Mutations in a Minibinder to a Thermotogota Nucleoid-Associated Protein

A tryptophan flanked by serine and glycines is the landmark of this site, a broad ring in an otherwise spare loop. It belongs to a nucleoid-associated protein from a Thermotogota bacterium, whose neighbouring helices present both nonpolar and charged side chains. The binder is a 63-residue minibinder with two helices.

Target: MAKKIKGFGGKSWGGGSGKGSSQINLQMAKVQQMLLEFEEKRQALEESFAERTVEVSVGGGVLKLTATLTYELKDIEVMDEDLAEDWETFKDLLIAGVNQVMQEVTRSREEAYEQLQSEISPNLPGIM

Starting binder: MNKKEKETIAKFLKKFYYIFRKPAKKLLKYYRKKGDKEKAKEIKKQMKNFRRYFRKKLRKLKQ

Backbone model:
Amino acid sequence: MAKKIKGFGGKSWGGGSGKGSSQINLQMAKVQQMLLEFEEKRQALEESFAERTVEVSVGGGVLKLTATLTYELKDIEVMDEDLAEDWETFKDLLIAGVNQVMQEVTRSREEAYEQLQSEISPNLPGIM
Amino acid sequence: MNKKEKETIAKFLKKFYYIFRKPAKKLLKYYRKKGDKEKAKEIKKQMKNFRRYFRKKLRKLKQ
């Protein structure tokens, strides 16, 4: 067993249902189970971020940027090739687009973590 | 994780800590009153290990 489990589900807890203190041992086992469920769902959520994307447009649609929820740019689509001839304007729009898409990634990630907390909280024993 | 994401997870982890601590304290008081020093010592060890685990998780989360 890993060190985090030695303190929760190790030999001291006896598999969750001791006869002398069965109510308390049951509650400790339930807390351990809920922590494992939370960590499992958190890992699945975080693994899903690489497959999920967000998209933004800047300059009235002349640049379109796509990024994963792991902050990885996937695509930059230039809709107006004449804009690319103006390096300073192109550079400014690119900076704005990257900043905007990364902000959208952050917002989407924050919403996902809040949803995860909402899903688990009603299942916690002894929480009001 | 950004700061807000960390705060969300930390708040949730603290709820787990309090859910464990309350029944553990009741059990500790029960065995102390019963005079079972071995079981009281074991429960106190479990409470210490759980607190140490949570401190590590919260510290790692803030890094």
């Amino acid at each position: 067993m890993a060190k985090k489990i030695k303190g929760f589900g190790g030999k001291s807890w006896g598999g969750g249902s001791g006869k002398g203190s069965s109510q308390i041992n049951l509650q400790m086992a339930k807390v351990q189970q809920m922590l494992l469920e939370f960590e499992e769902k958190r890992q699945a959520l975080e693994e899903s971020f690489a497959e999920r994307t967000v998209e933004v447009s800047v300059g009235g649609g002349v640049l379109k940027l796509t990024a994963t929820l792991t902050y990885e740019l996937k695509d930059i689509e230039v809709m107006d090739e004449d804009l690319a001839e103006d390096w300073e304007t192109f550079k400014d729009l690119l900076i704005a687009g990257v900043n905007q898409v990364m902000q959208e990634v952050t917002r989407s990630r924050e919403e996902a973590y809040e949803q995860l907390q909402s899903e688990i909280s009603p299942n916690l024993p002894g929480i009001m | 994780m950004n700061k807000k994401e960390k705060e969300t997870i930390a708040k949730f982890l603290k709820k787990f800590y309090y859910i464990f601590r309350k029944p553990a304290k009741k059990l500790l008081k029960y065995y102390r009153k019963k005079g079972d020093k071995e079981k009281a010592k074991e429960i106190k060890k479990q409470m210490k290990n759980f607190r140490r685990y949570f401190r590590k998780k919260l510290r790692k989360l803030k890094q």

All structures and binding outcomes here are predicted, not measured. Each variant is built on and compared with the working design, the best so far, which is initially the starting binder.

1. The mutation p.Phe16His alters a first-helix residue that rests on the target's Met34, Leu35 and Leu124. Against the target, predicted affinity is essentially unchanged, and the working design stands. Histidine keeps Met34 and Leu124 but leaves Leu35. A smaller, more polar ring apparently covers enough of this nonpolar patch.

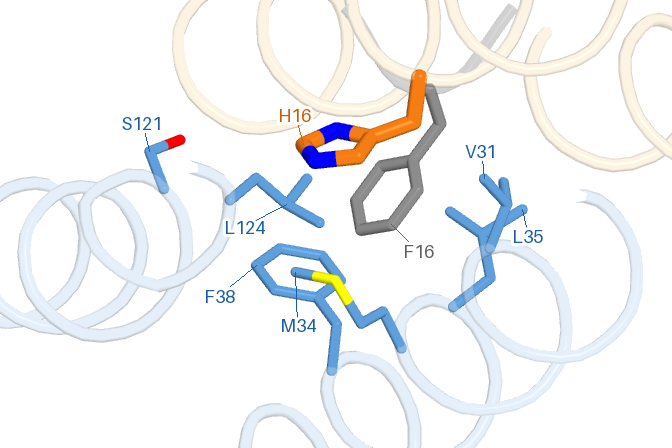
The site of p.Phe16His near target Met34, Leu35 and Leu124, with the old side chain gray, the new one orange and target residues blue. Each close-up shows one of several predicted models, with close polar atoms joined by dashes; a bond that most other predictions lack is treated as absent in the text.

2. In p.Glu5Gly + p.Ile19Phe, both sites lie in the first helix. Glu5 forms a salt bridge with target Arg109 and lies against Glu110 and Tyr113, while Ile19 touches target Val31 and Ile127. The model indicates a weaker interface, and the pair is set aside. No reliable pose emerges. Glycine may loosen the helix, or phenylalanine may crowd its neighbours.

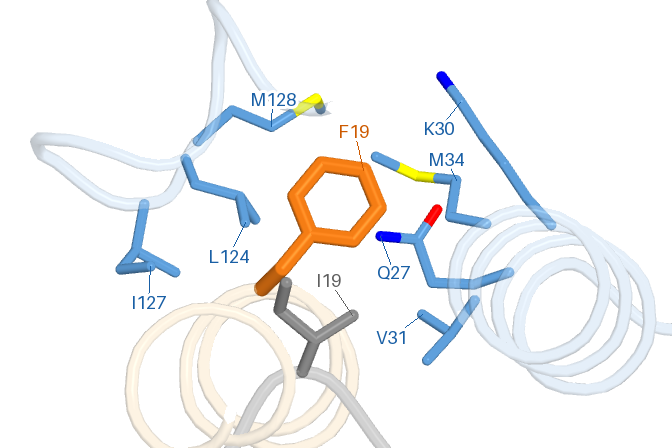
The site of p.Ile19Phe with target Val31, Leu124 and Ile127.

3. The mutation p.Leu13Tyr replaces a first-helix leucine that contacts target Phe38. This variant is predicted to bind better and becomes the working design. The ring keeps Phe38 and extends to target Leu35 and Glu39, while the residue hydrogen-bonds to Glu39 and Arg42. Tyrosine probably suits this boundary because it offers a nonpolar face to one set of neighbours and a hydroxyl to the other.

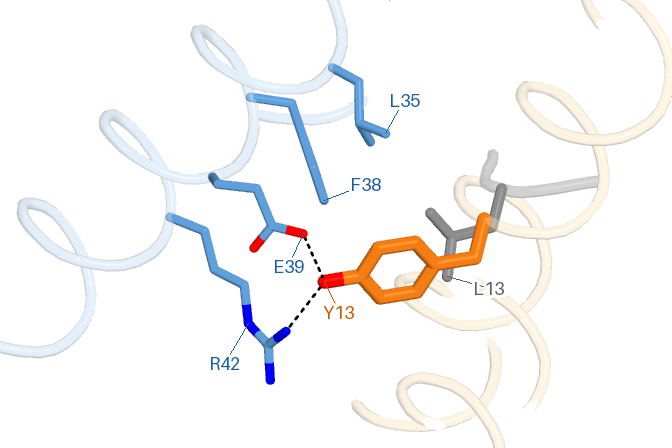
The site of p.Leu13Tyr with target Leu35, Phe38, Glu39 and Arg42.

4. In the second helix, p.Lys57Arg changes the binder's salt-bridge partner for target Glu39. Computed affinity stays about level, so lysine remains. Arginine preserves the bridge but brings its positive charge near target Arg42, which may offset any advantage of its broader charged group.

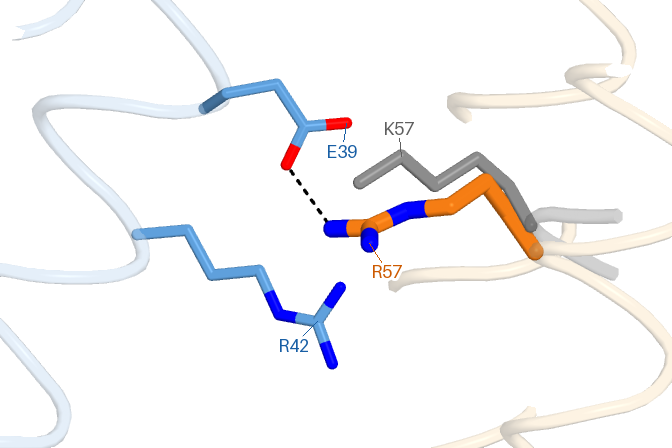
The site of p.Lys57Arg with target Glu39 and Arg42.

5. The pair p.Met1Arg + p.Phe16Tyr changes the terminal methionine, which touches target Tyr113, and the ring now surrounded by target Val31, Met34, Leu35, Phe38 and Leu124. The modelled interface weakens sharply, and neither mutation is kept. No dependable pose is found. Since histidine is tolerated at position 16, tyrosine's extra length is a likelier problem than polarity alone, but the new arginine could also be responsible.

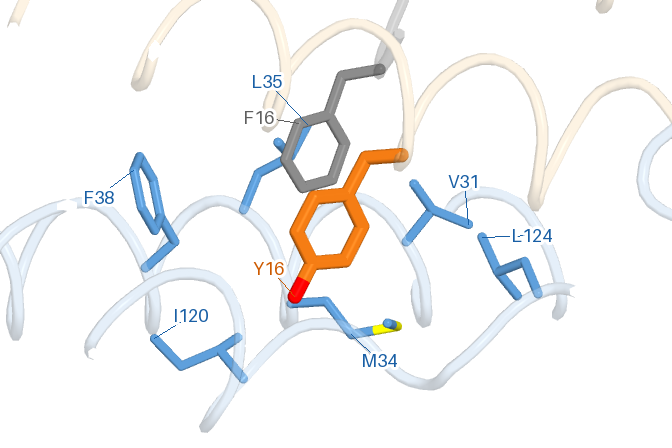
The site of p.Phe16Tyr with target Val31, Met34, Leu35, Phe38 and Leu124.

6. Three aromatic rings enter with p.Ile9Phe + p.Leu27Tyr + p.Gln46Tyr. In the first helix, Ile9 meets target Phe38, Arg42 and Tyr113, and Leu27 meets target Trp13, Ser21 and Ile24; Gln46, in the second, also touches Trp13. The variant is predicted to bind far worse and is dropped. Its placement is uncertain. Crowding is plausible, though no single ring can be blamed.

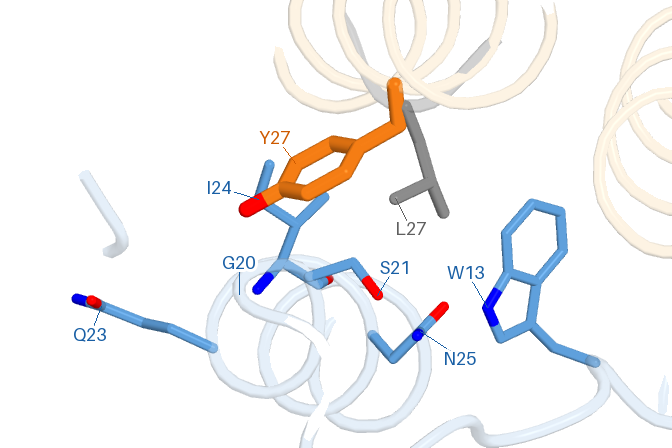
The mutation p.Leu27Tyr, laid onto the earlier pose, with target Trp13, Ser21 and Ile24.

7. The combination p.Glu5Asn + p.Lys15Glu + p.Ile19Arg redistributes charge along the first helix. Glu5 bridges to target Arg109, Lys15 grazes target Ser121 and Leu124, and Ile19 contacts target Val31 and Leu124. Predicted affinity hardly moves, and the working design stays. Asn5 loses the bridge but keeps Glu110 and Tyr113, Glu15 brushes Leu124, and Arg19 retains Val31. The bridge seems dispensable, at least in this combination.

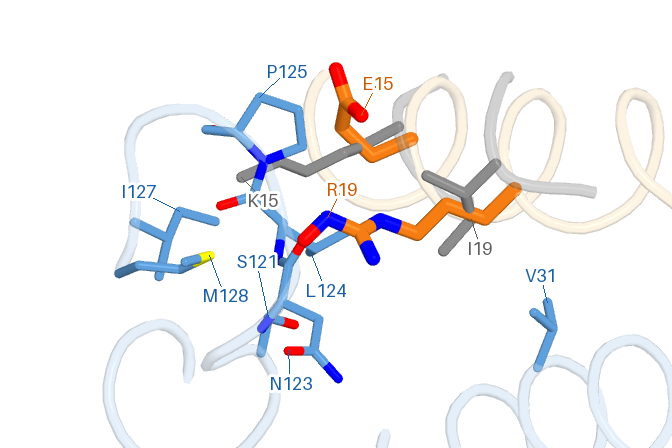
The sites of p.Ile19Arg and p.Lys15Glu with target Val31, Ser121 and Leu124.

8. The mutation p.Lys22His affects a first-helix residue with no persistent target contact. The model leaves the interface about as strong, and the change is not adopted. Histidine finds no partner either. Binder Tyr31 loses its hydrogen bond to target Ser21, at little apparent cost.

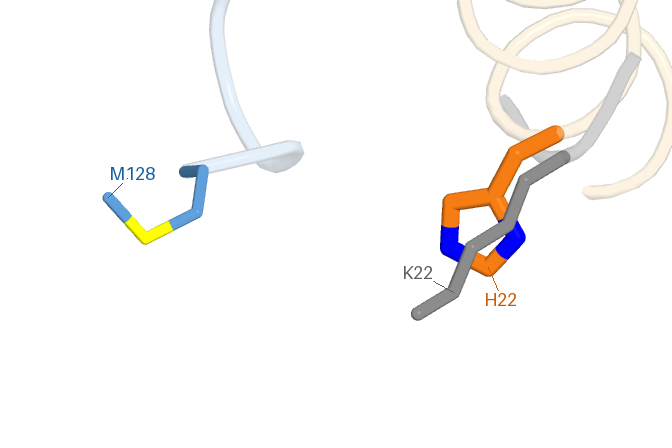
The site of p.Lys22His with target Met128.

9. Farther along that helix, p.Lys34Arg exchanges another lysine that lacks a steady partner. The prediction is neither gain nor loss, so lysine stays. Arginine preserves the charge and likewise makes no lasting contact, which probably explains the indifference.

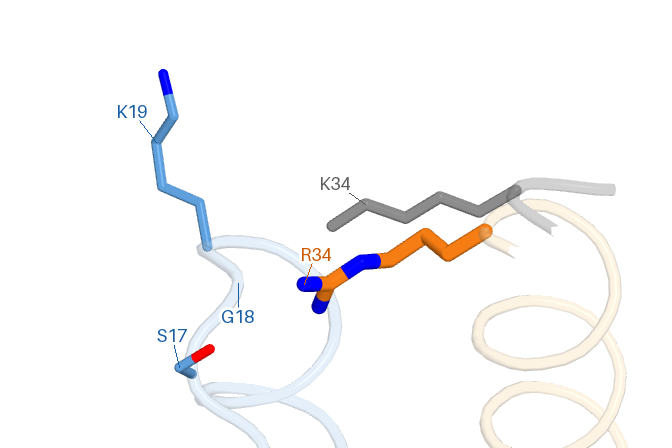
The site of p.Lys34Arg with target Ser17, Gly18 and Lys19.

10. With p.Gln46Leu, the polar second-helix residue lying against target Trp13 becomes nonpolar. Computed affinity is little changed, and glutamine is retained. Leucine also rests on the tryptophan, while binder Phe20 loses touch with it. One contact with the ring may simply substitute for another.

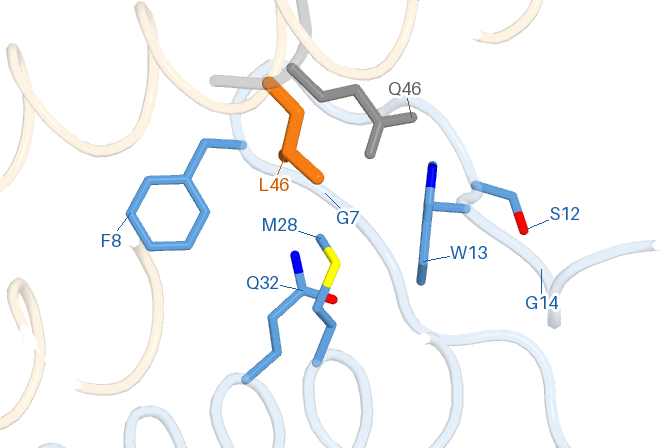
The site of p.Gln46Leu with target Phe8, Trp13 and Met28.

11. The mutation p.Lys4Asn removes a positive charge that lies against target Glu110 at the start of the first helix. The modelled interface holds at about the same strength, and the working design is unchanged. Asparagine keeps the contact and adds a hydrogen bond to Glu110. Lysine makes no salt bridge in the working design, so its charge may contribute little.

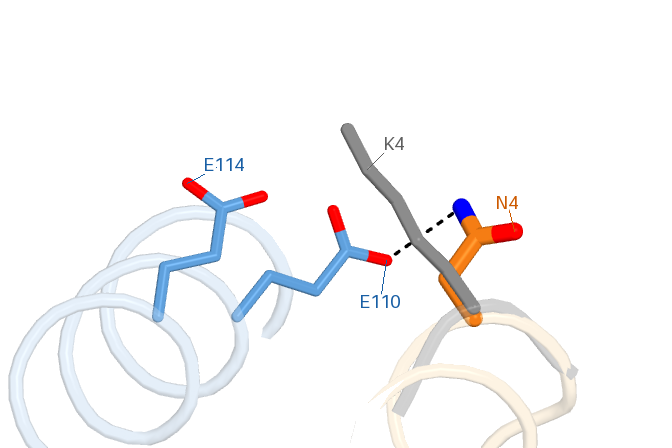
The site of p.Lys4Asn with target Glu110 and Glu114.

12. The pair p.Lys4Ala + p.Tyr13His shortens both the lysine beside target Glu110 and the tyrosine spanning target Leu35, Phe38, Glu39 and Arg42. Predicted binding is worse, and the variant is dropped. Ala4 still touches Glu110. His13 keeps Phe38 and the hydrogen bond to Glu39, but reaches neither Leu35 nor Arg42. That shorter reach is the likelier cause, although the mutations are not separated.

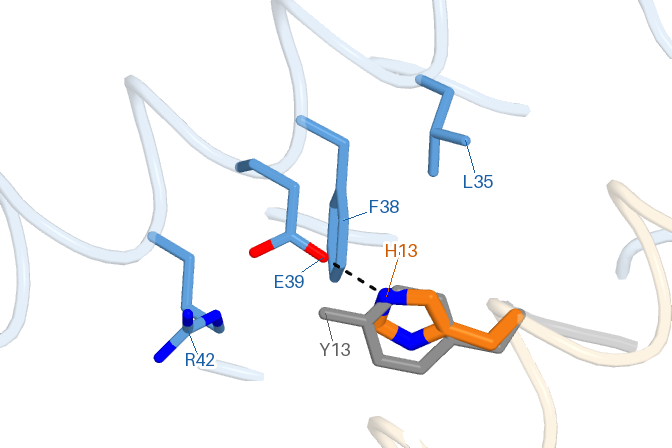
The site of p.Tyr13His with target Leu35, Phe38, Glu39 and Arg42.

13. The mutation p.Lys34Tyr puts a ring in place of the unpartnered lysine late in the first helix. Predicted affinity is much the same, and the change is not carried forward. Like lysine and arginine, tyrosine makes no steady contact, suggesting that this position lies outside the useful interface.

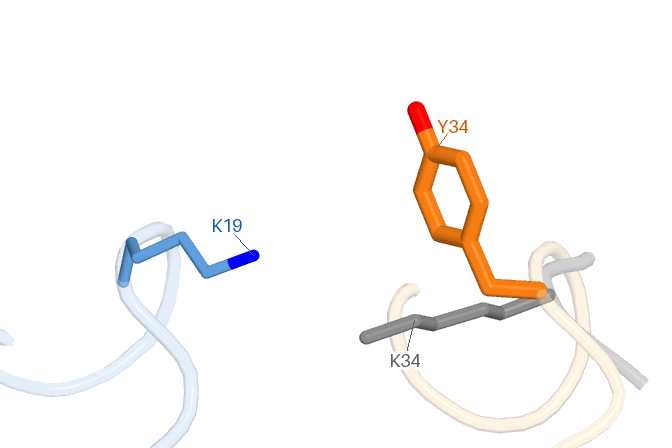
The site of p.Lys34Tyr with target Lys19.

14. In p.Glu5Ile + p.Tyr13Trp + p.Tyr31Phe, three first-helix residues lose polar links to the target: the salt bridge of Glu5 to Arg109, the hydrogen bonds of Tyr13 to Glu39 and Arg42, and that of Tyr31 to Ser21. The model indicates a much weaker interface, and the set is discarded. No trustworthy pose results. Earlier variants tolerate losing the Arg109 and Ser21 links, so suspicion falls on the bulky tryptophan, though the combined changes may matter.

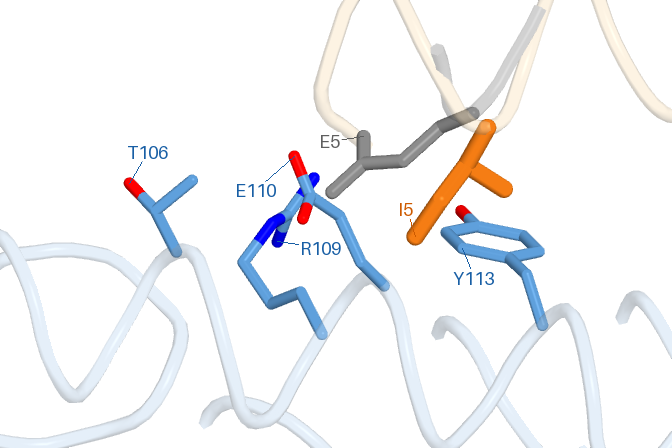
The mutation p.Glu5Ile, laid onto the earlier pose, with target Arg109, Glu110 and Tyr113.

15. The pair p.Lys4Arg + p.Phe12Val changes the lysine against target Glu110 and a first-helix ring touching target Phe38, Gln117, Ile120 and Leu124. The variant is predicted to bind far better and becomes the working design. Arg4 forms salt bridges with Glu110 and Glu114. Val12 keeps Phe38 and Gln117, and binder Phe16 now reaches Ile120. Better charge pairing, a closer fit around the smaller valine, or both may account for the gain.

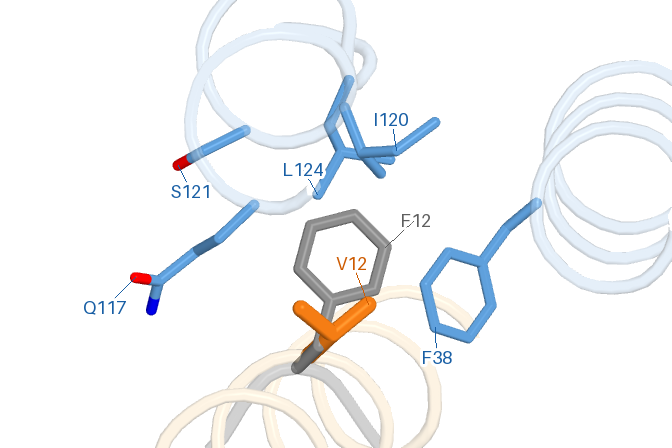
The site of p.Phe12Val with target Phe38, Gln117, Ile120 and Leu124.

16. The set p.Glu5Gly + p.Lys26Leu + p.Tyr53Phe spans both helices. Glu5 engages target Arg109, Glu110 and Tyr113, and Lys26 skims target Ile24. Tyr53 lies against target Ile5, Gly7, Phe8 and Leu35 and hydrogen-bonds to Glu39. Computed affinity falls steeply, and the set is rejected. Gly5 scarcely touches the target, Leu26 has no stable contact, and Phe53 loses the hydrogen bond along with Ile5 and Gly7. Weakened anchoring at positions 5 and 53 may both contribute.

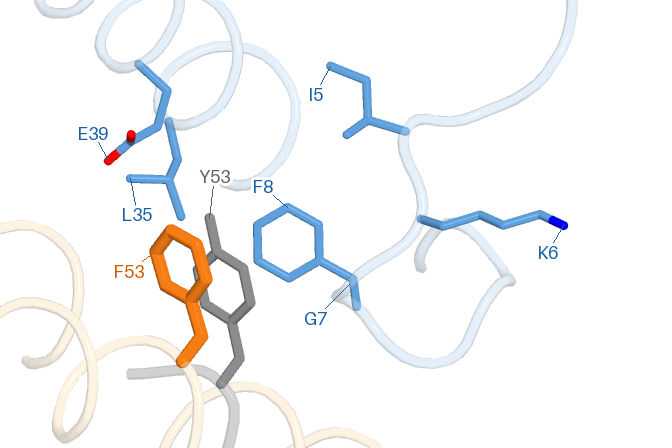
The site of p.Tyr53Phe with target Ile5, Gly7, Phe8, Leu35 and Glu39.

17. In p.Asn2His + p.Glu5Gly + p.Tyr13Met, the original residues all make polar links to the target: Asn2, ahead of the first helix, to Glu110, Glu5 to Arg109, and Tyr13 to Glu39 and Arg42. The modelled interface is far weaker, and the working design stands. The prediction settles on no reliable pose. Methionine cannot supply tyrosine's hydroxyl, and glycine again strips position 5, but their shares of the loss are unknown.

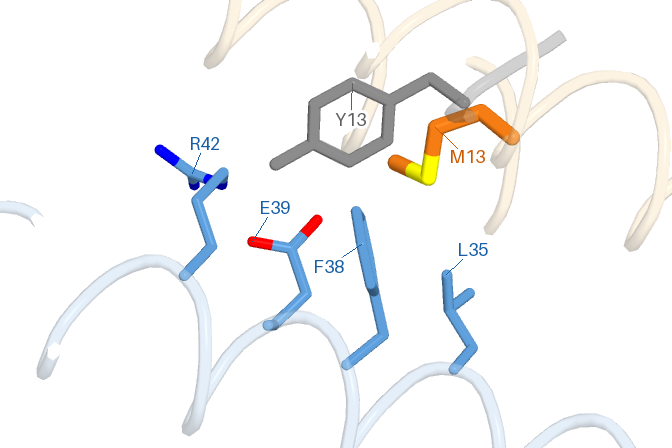
The site of p.Tyr13Met with target Leu35, Phe38, Glu39 and Arg42.

18. The combination p.Ile19Thr + p.Pro23Leu + p.Ala24Thr alters the middle of the first helix. Ile19 contacts target Val31 and Leu124, Pro23 target Met28, and Ala24 target Trp13. Predicted binding improves, and the variant becomes the working design. Thr19 keeps Val31, Leu23 spreads across Ile24, Gln27 and Met28, and Thr24 only brushes Trp13 and Met28. Leucine's wider coverage and the removal of a helix-distorting proline are plausible causes, though no mutation is tested alone.

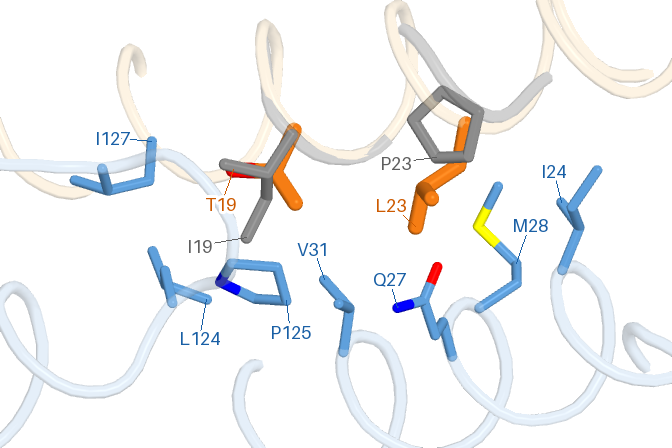
The sites of p.Ile19Thr and p.Pro23Leu with target Ile24, Gln27, Met28 and Val31.

Variant 18 is the best design overall, carrying p.Lys4Arg + p.Phe12Val + p.Tyr13Leu's reverse, p.Leu13Tyr, together with p.Ile19Thr + p.Pro23Leu + p.Ala24Thr. It is predicted to bind far better than the starting binder, with a confidently modelled interface.

Final binder: MNKREKETIAKVYKKFYYTFRKLTKKLLKYYRKKGDKEKAKEIKKQMKNFRRYFRKKLRKLKQ

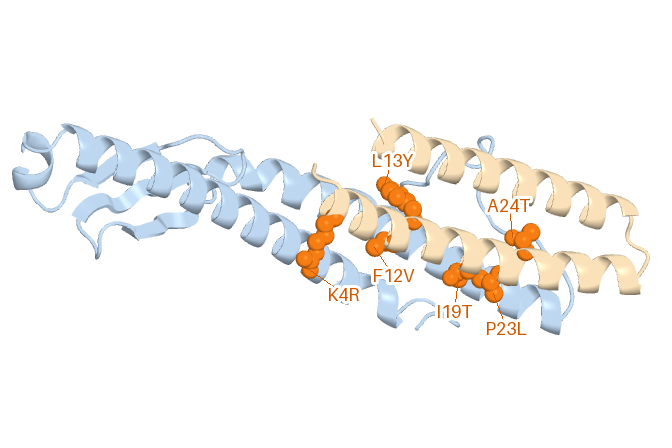
The final complex, with the target pale blue, the binder pale orange and side chains that differ from the start as orange spheres.

For this target, the predictions favor a long helix with nonpolar side chains of well-matched size. Binder Ile9, Val12, Phe16 and Phe20 cover the surface around target Val31, Leu35 and Phe38, while Leu23 and Leu27 continue toward target Ile24 and Trp13. Valine at position 12 and leucine at 23 are favored, though each arrives with other mutations.

At the polar edges, the best-supported choice is tyrosine at binder position 13, which joins target Phe38 to Glu39 and Arg42. Binder Tyr53 and Lys57 also engage Glu39, and arginine at position 4 complements target Glu110 and Glu114. Position 5 appears to need a side chain against target Glu110 and Tyr113, with glutamate or asparagine serving. The substitutions tried at binder positions 22 and 34 make little difference.

The predictions discourage glycine at position 5, replacing Tyr13, removing the hydroxyl of Tyr53, and adding larger rings at positions 9, 16, 19, 27 or 46. All these cautions come from combined mutations, so they identify risks without establishing any single cause.